The target is the GOLD domain of transmembrane emp24 domain-containing protein 1 from Pongo abelii.

Target sequence: KQCFYQSAPANASLETEYQVIGGAGLDVDFTLESPQGVLLVSESRKADGVHTVEPTEAGDYKLCFDNSFSTISEKLVFFELIF

Starting minibinder sequence: QLYFETENGLIEVTKKYEELPEDEDYVVIDIWLVKSEDGEARIEYYRVPRKDLSLEIIIEALRKAYKKYGFNVSEEIIEKIARRKLERFRRKYQ

Predicted complex (target, then binder):
């Protein structure tokens, strides 16, 4: 499980994109949490996703890519964050 | 700030893609690669004249970046990523 924290200003637009590019099954679990700990996105065993948060809350957004369901390989994930 | 969470705490991800100012004559294609095992993030970027921006140029940039790091990524996935980046550039640079 790998988590990232991205700082965001209030009242902005945050777009997140991920795409699994390597690893068995080409899938991953993804979550996105607000600075207040609200689970905004929860996706299981997905190959990709695009999500927009608008308006943002000020603080750190938490993005996690979880490969715990897989026992055979690590996953390689492309992701990008856009304001 | 972007931080990577590890079993030993948070590690700040150093981004260097902002070293090159954007010019009205070109756009920068940035390709973010994250390996989970060492908390490393890599950003590859390529300058392309704005008028020459195309699906094919983005595909080639992705191929180059993935080959540099030894990743065997299918052409279907590469095209999927490239189409999304092109759409995003079109929104930004109308």
């Amino acid at each position: 499980k790998q988590c990232f924290y991205q700082s965001a200003p209030a009242n902005a637009s945050l777009e997140t994109e991920y795409q699994v590019i390597g690893g068995a099954g080409l899938d991953v679990d993804f979550t996105l949490e607000s600075p207040q700990g609200v689970l905004l996105v929860s996706e299981s065993r997905k190959a990709d996703g695009v999500h927009t948060v608008e308006p943002t809350e000020a603080g750190d957004y938490k993005l996690c890519f979880d490969n715990s369901f897989s026992t055979i390989s690590e996953k390689l994930v492309f992701f990008e964050l856009i304001f | 700030q972007l931080y990577f969470e590890t079993e030993n705490g948070l590690i700040e991800v150093t981004k260097k893609y902002e070293e090159l100012p954007e010019d009205e004559d070109y756009v920068v294609i940035d390709i973010w690669l994250v390996k989970s095992e060492d908390g490393e993030a890599r950003i590859e970027y390529y300058r392309v004249p704005r008028k020459d921006l195309s699906l094919e140029i983005i595909i080639e940039a992705l191929r180059k970046a993935y080959k540099k790091y030894g990743f065997n990524v299918s052409e279907e996935i590469i095209e999927k990523i490239a189409r999304r980046k092109l759409e995003r550039f079109r929104r930004k640079y109308q």

All structures and effects described here come from computer predictions, not from measurements.

## Variant 1: K85L

Binder K85 lies in helix 2. Its contacts are unknown, because the starting design, our first template, cannot be placed reliably on the target. Is K85L positive, negative or null for affinity?

Result: Null, according to the prediction. The variant has no reliable placement either, so there are no contacts to interpret, and K85 stays.

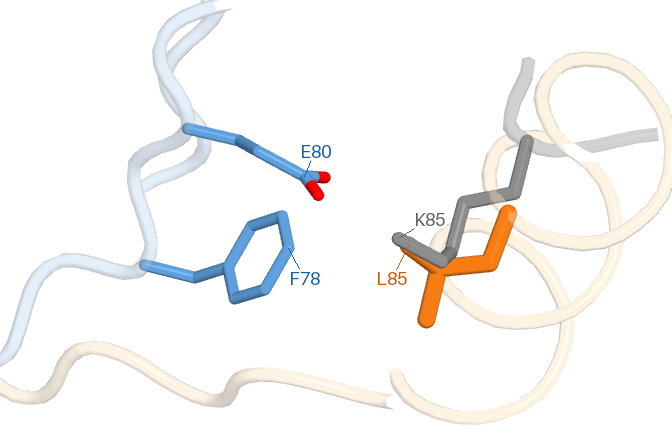
K85L near target F78 and E80, with the old side chain in gray, the new one in orange and target residues in blue. Dashes in these pictures mark polar contacts in a single prediction; the text follows the consensus of the predictions, so the two can differ.

## Variant 2: S36V/E37D

Both binder residues sit in the loop after strand 3, with no known contacts. Is it true that S36V/E37D would impair recognition of the target?

Result: Not true; predicted recognition improves greatly, and this becomes the template. V36 rests against target F65, K75 and V77 and pairs its backbone with K75. D37 hydrogen-bonds to target N67 and the K75 backbone, and touches E74. A hydrophobic anchor beside a short polar side chain may fix the loop in place, though neither replacement can be credited alone.

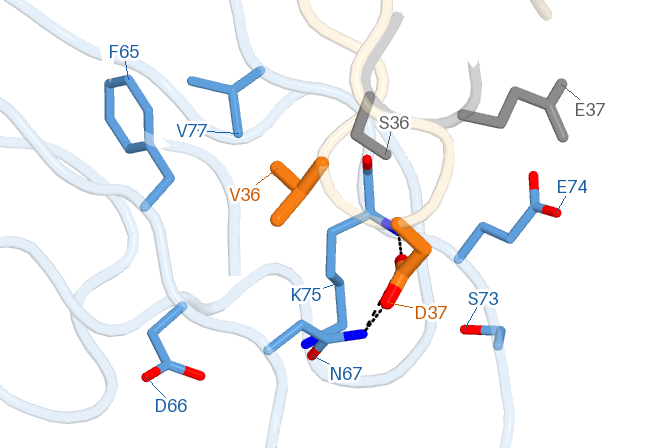
S36V/E37D with target F65, N67, E74, K75 and V77.

## Variant 3: Q1G/E22D

Binder Q1, in strand 1, hydrogen-bonds through its backbone to target Q6 and S7, while binder loop residue E22 makes no lasting contact. Would you regret ordering Q1G/E22D?

Result: Not really; predicted binding is about the same, and the template stays. G1 keeps the backbone bonds, which need no side chain, and D22 remains unengaged.

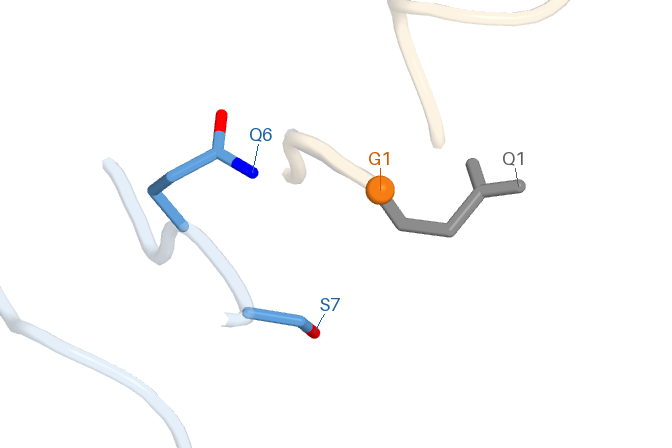
Q1G with target Q6 and S7.

## Variant 4: W32Y

In binder strand 3, W32 lies against target F79 and shares a backbone hydrogen bond with it. How does W32Y compare with the template?

Result: It is predicted to match the template and is not kept. Y32 still touches F79, although the backbone bond disappears. One aromatic ring seems to serve about as well as the other.

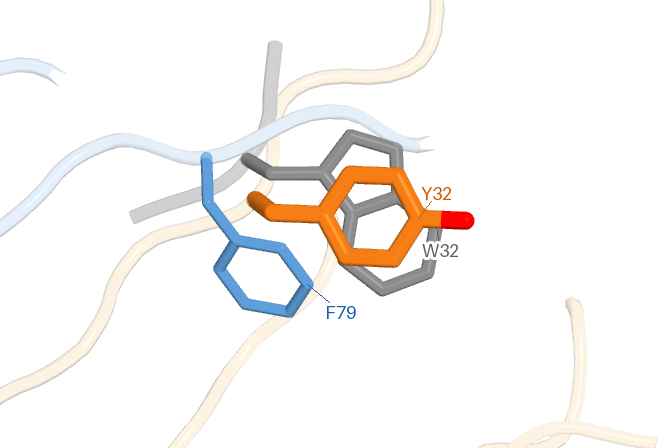
W32Y with target F79.

## Variant 5: D30S/L33W

Also in binder strand 3, D30 sits near the like-charged target E80, and L33 grazes target I21 and V77. Does D30S/L33W damage binding?

Result: It doesn't; modelled binding improves, and both replacements enter the template. S30 only brushes E80, while W33 leans on target L76. Either reduced charge repulsion or a larger hydrophobic surface could explain the gain, and this variant cannot separate them.

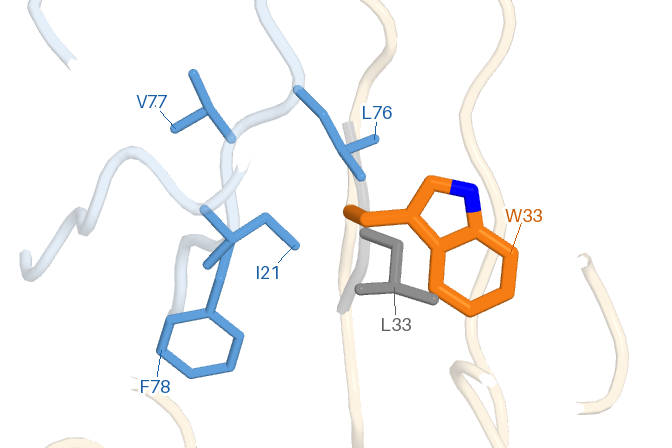
L33W with target I21, L76, V77 and F78.

## Variant 6: W32G

In this template, binder W32 touches target F79 without the backbone bond. Would W32G, which removes the side chain, strengthen the binder's grip?

Result: Yes, the predicted grip strengthens, and G32 is carried forward. Its backbone bonds to F79, and binder L2 and I43 now reach that ring. Since tyrosine makes no difference and glycine helps, removing bulk may let the neighbours close in around F79.

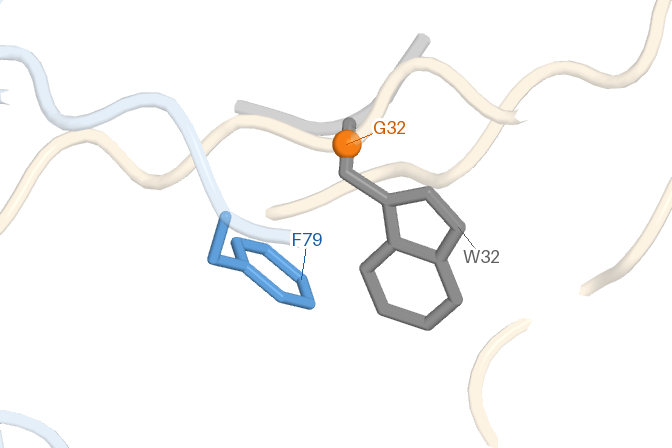
W32G with target F79.

## Variant 7: V36I

Binder loop residue V36 contacts target F65, D66 and K75, with backbone bonds to Q2 and K75. Is V36I positive, negative or null for affinity?

Result: Negative, in the prediction, so V36 stays. I36 keeps target F65 and K75 and adds K1, N67 and V77, but loses D66 and the Q2 bond. Binder L2, Y3 and F4 also lose packing. The extra carbon may overfill a snug site and shift strand 1.

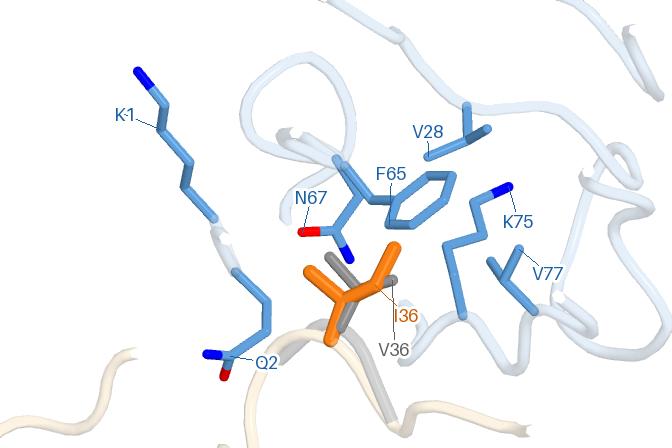
V36I with target K1, Q2, F65, N67, K75 and V77.

## Variant 8: S30D

Binder S30, in strand 3, has only glancing contact with target F78 and E80. Is it true that S30D would impair recognition?

Result: Not true; computed recognition stays steady, and the template keeps S30. D30 sits against E80 despite their shared charge. The repulsion seems to cost little, which points to L33W as the useful replacement in variant 5.

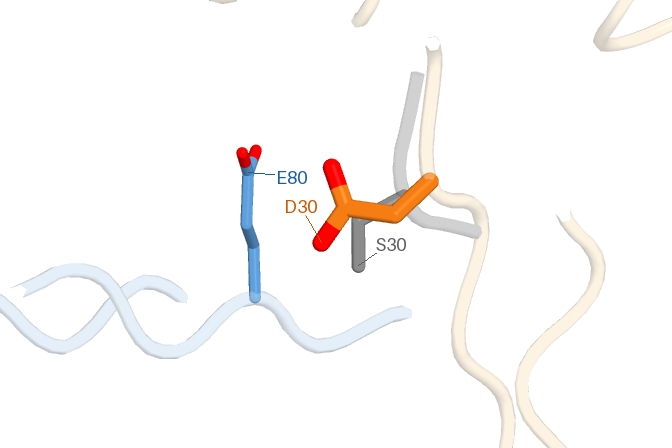
S30D with target E80.

## Variant 9: R88L

From binder helix 2, R88 forms salt bridges with target E15, E17 and E80 and touches I82. Would you regret ordering R88L?

Result: Not really; binding is expected to be unchanged, and R88 stays. L88 keeps the I82 contact and loses the bridges, while binder R91 picks up E15. That may compensate, and surface salt bridges often contribute little because water competes for the charges.

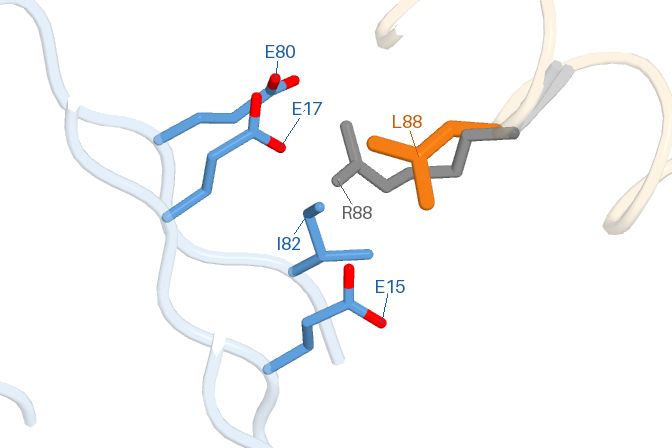
R88L with target E15, E17, E80 and I82.

## Variant 10: D37R

Binder loop residue D37 hydrogen-bonds to target N67 and the K75 backbone, and lies against E74. How does D37R compare with the template?

Result: It is predicted to outperform the template slightly, and takes its place. The aspartate's bonds go, but the backbones of binder V36, R37 and D38 now all bond to target E74. A less negative loop may settle more easily beside this glutamate.

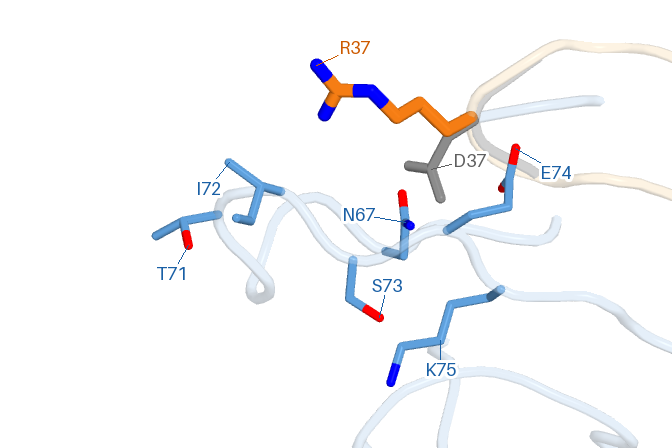
D37R with target N67, I72, E74 and K75.

## Variant 11: D38K

Next in the binder loop, D38 bonds through its backbone to target E74, bringing two negative charges close. Does D38K damage binding?

Result: It doesn't; predicted binding is stable, and the template is unchanged. K38 keeps the backbone bond. Removing the repulsion brings no benefit, suggesting that charge matters little at this position.

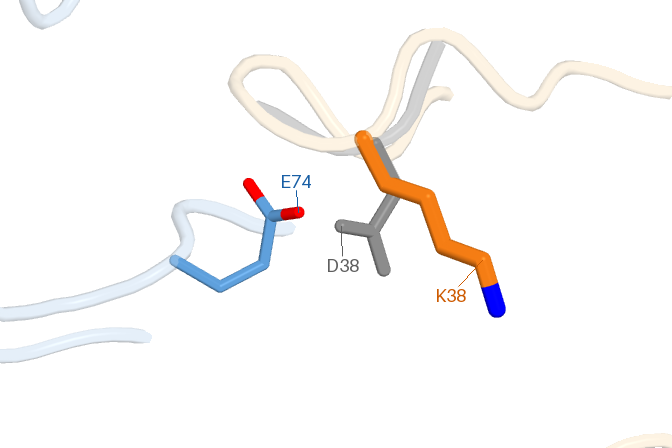
D38K with target E74.

## Variant 12: R42G

Binder R42, in strand 4, has no consistent contact with the target. Would R42G strengthen the grip?

Result: Yes, modelled binding strengthens, and G42 joins the template. It only skims target F79. Binder V34 regains target V77, while some packing on target L76 and F79 is lost. These contacts do not explain the gain.

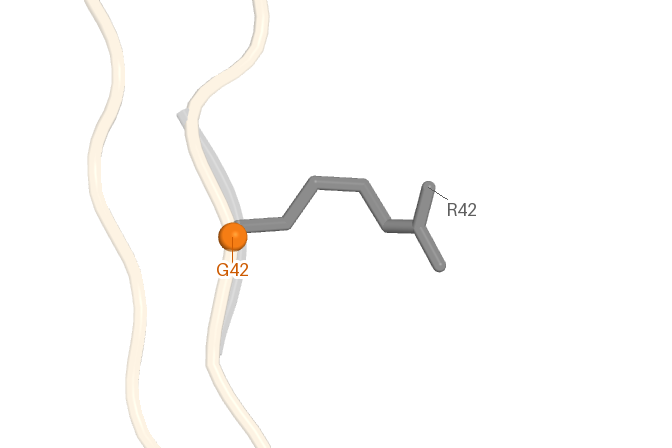
R42G, with no target residue close enough to be drawn.

## Variant 13: Q1G

At the start of binder strand 1, Q1 still holds target Q6 and S7 through its backbone. Is Q1G alone positive, negative or null for affinity?

Result: Null, as computed, so Q1 stays. G1 bonds to both target residues, again suggesting that the glutamine side chain is dispensable.

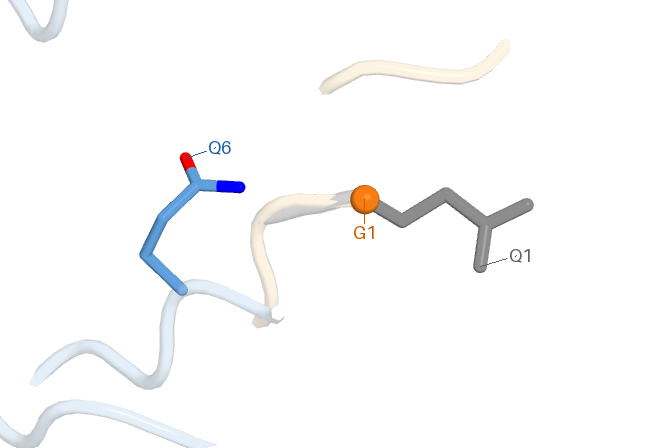
Q1G with target Q6.

## Variant 14: Q1T

Here binder Q1, with its backbone bonds to target Q6 and S7, gives way to a beta-branched residue. Is it true that Q1T would impair recognition?

Result: True, predicted recognition is impaired, and Q1 stays. T1 keeps the backbone bonds, so local contacts do not explain the loss. Because glycine is tolerated, threonine's branching is a likelier cause than the absence of glutamine.

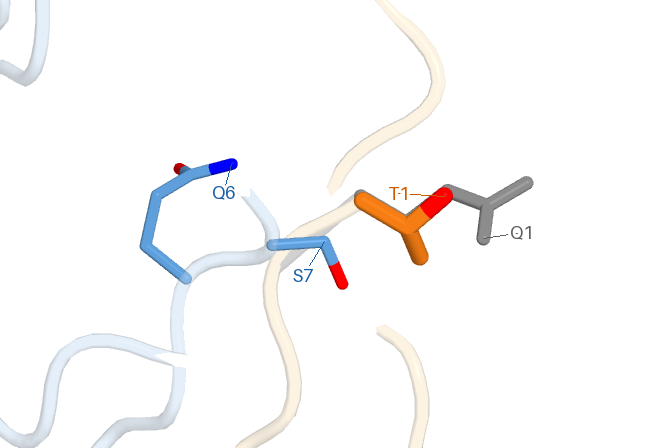
Q1T with target Q6 and S7.

## Variant 15: D38K/K80G

Binder loop residue D38 has a backbone bond to target E74. Binder K80, in helix 2, lies along target Q19, hydrogen-bonds to it and forms a salt bridge with target D48. Would you regret ordering D38K/K80G?

Result: Probably; predicted binding gets worse, and neither replacement is kept. K38 retains its bond, but G80 loses touch with the target. As D38K alone is neutral on an earlier template, K80G is the likely cause, through lost contacts or glycine's tendency to loosen helices.

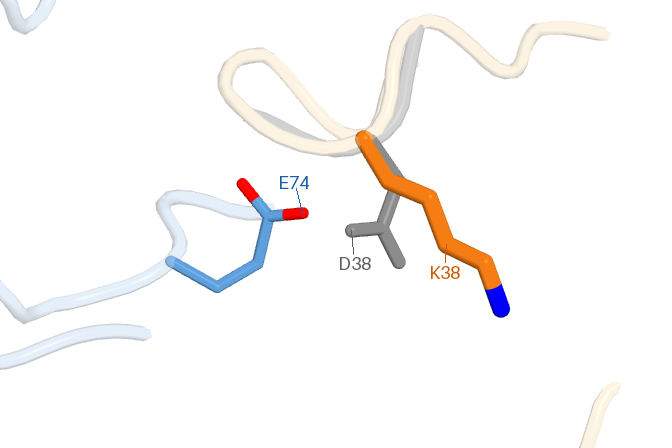
D38K with target E74.

## Variant 16: F71L

In the loop between the binder's helices, F71 rests on target L76. How does F71L compare with the template?

Result: It is predicted to underperform, so F71 stays. L71 still reaches L76, but binder V34 loses target V77. The broad aromatic ring may fill this space better than leucine does.

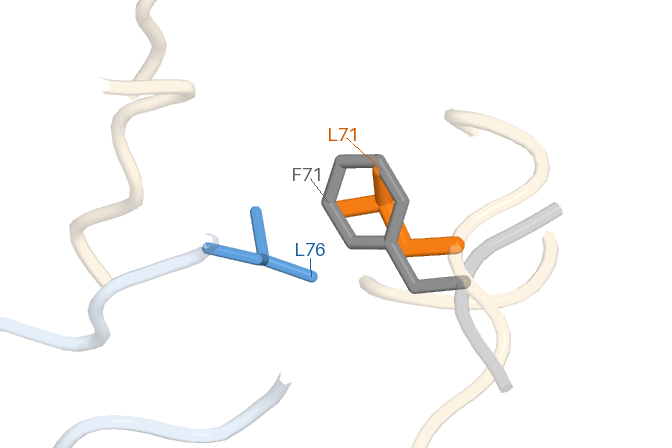
F71L with target L76.

## Variant 17: W33L

Binder W33, in strand 3, now makes only light contact with target L76, V77 and F79. Does W33L damage binding?

Result: It does; predicted binding suffers greatly, and W33 stays. L33 sits against target L76 and F78, so lost direct contact is not the explanation. Contacts also shift in binder strand 1 and at R37, hinting that tryptophan supports the shape of the whole binding face.

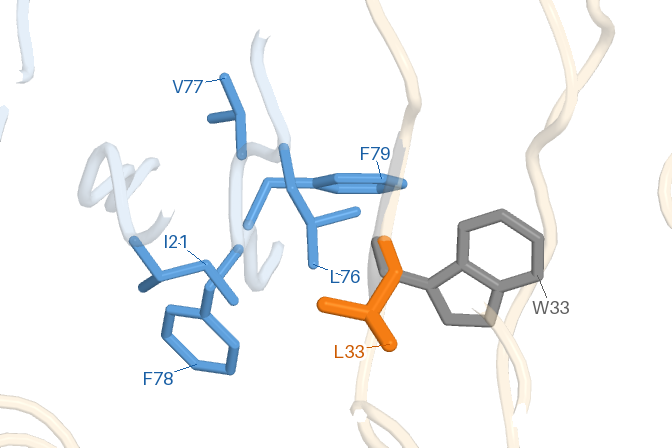
W33L with target I21, L76, V77, F78 and F79.

## Variant 18: S30R/Y66W

Binder S30, in strand 3, grazes target F78 and E80, and binder Y66, in helix 1, contacts target I21. Would S30R/Y66W strengthen the grip?

Result: No, computed binding stays roughly where it is, and neither replacement is kept. R30 brushes target F78, E80 and L81 without forming a salt bridge. W66 reaches F78 as well as I21, with no evident net benefit.

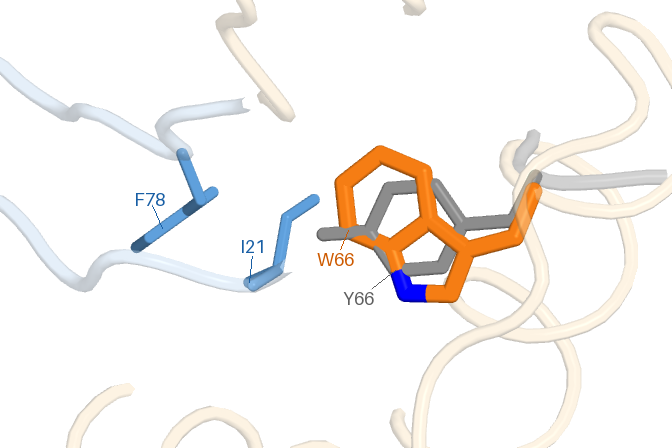
Y66W with target I21 and F78.

## Variant 19: Q1G/K51E

Binder Q1 makes its backbone bonds to target Q6 and S7, while binder loop residue K51 has no regular partner on the target. Is Q1G/K51E positive, negative or null for affinity?

Result: Null, by the prediction, and the template stands. G1 preserves the bonds and E51 stays unengaged, which probably explains why the charge reversal has little effect.

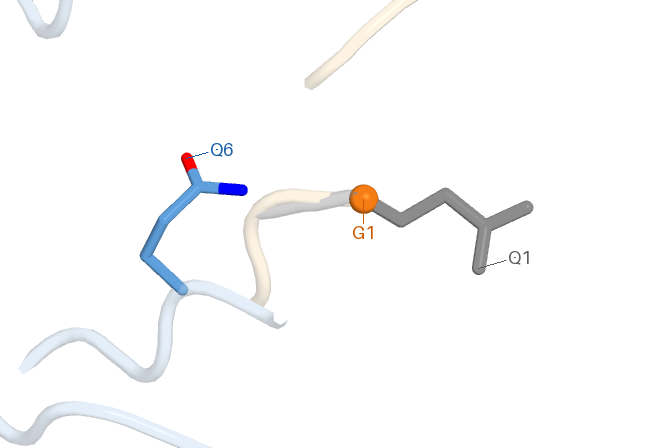
Q1G with target Q6.

## What the predictions favor

The best design is variant 12, which carries D30S/W32G/L33W/S36V/E37R/R42G and is predicted to bind far better than the start.

Final sequence: QLYFETENGLIEVTKKYEELPEDEDYVVISIGWVKVRDGEAGIEYYRVPRKDLSLEIIIEALRKAYKKYGFNVSEEIIEKIARRKLERFRRKYQ

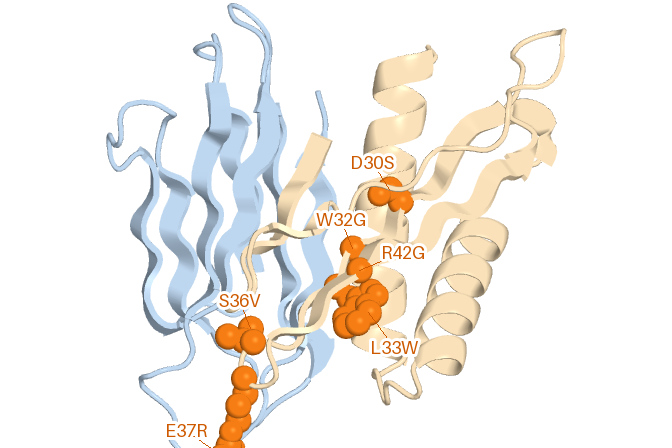
The final complex, with the target in pale blue, the binder in pale orange and side chains that differ from the start as orange spheres.

The predictions favor a binder that pairs backbones with two target strands: binder strand 1 with target C3, Y5 and S7, and strand 3 and its following loop with target F79, V77 and K75. Along this face of the binder, they prefer glycine to an aromatic at 32, tryptophan to leucine at 33, and valine to isoleucine at 36. Glycine at 42 also helps, for unclear reasons, and arginine at 37 gives a slight edge beside target E74.

Beyond the strands, they favor keeping binder F71 against target L76 and, probably, binder K80 against target Q19 and D48. Binder R84, K85, R88 and R91 face the acidic target patch of E15, E17 and E80, although the charge at 88 appears dispensable.

The replacements to avoid, on these predictions, are W33L above all, then V36I, F71L, Q1T and probably K80G. Adjusting charge at binder positions 30, 38 or 51 is expected to do little.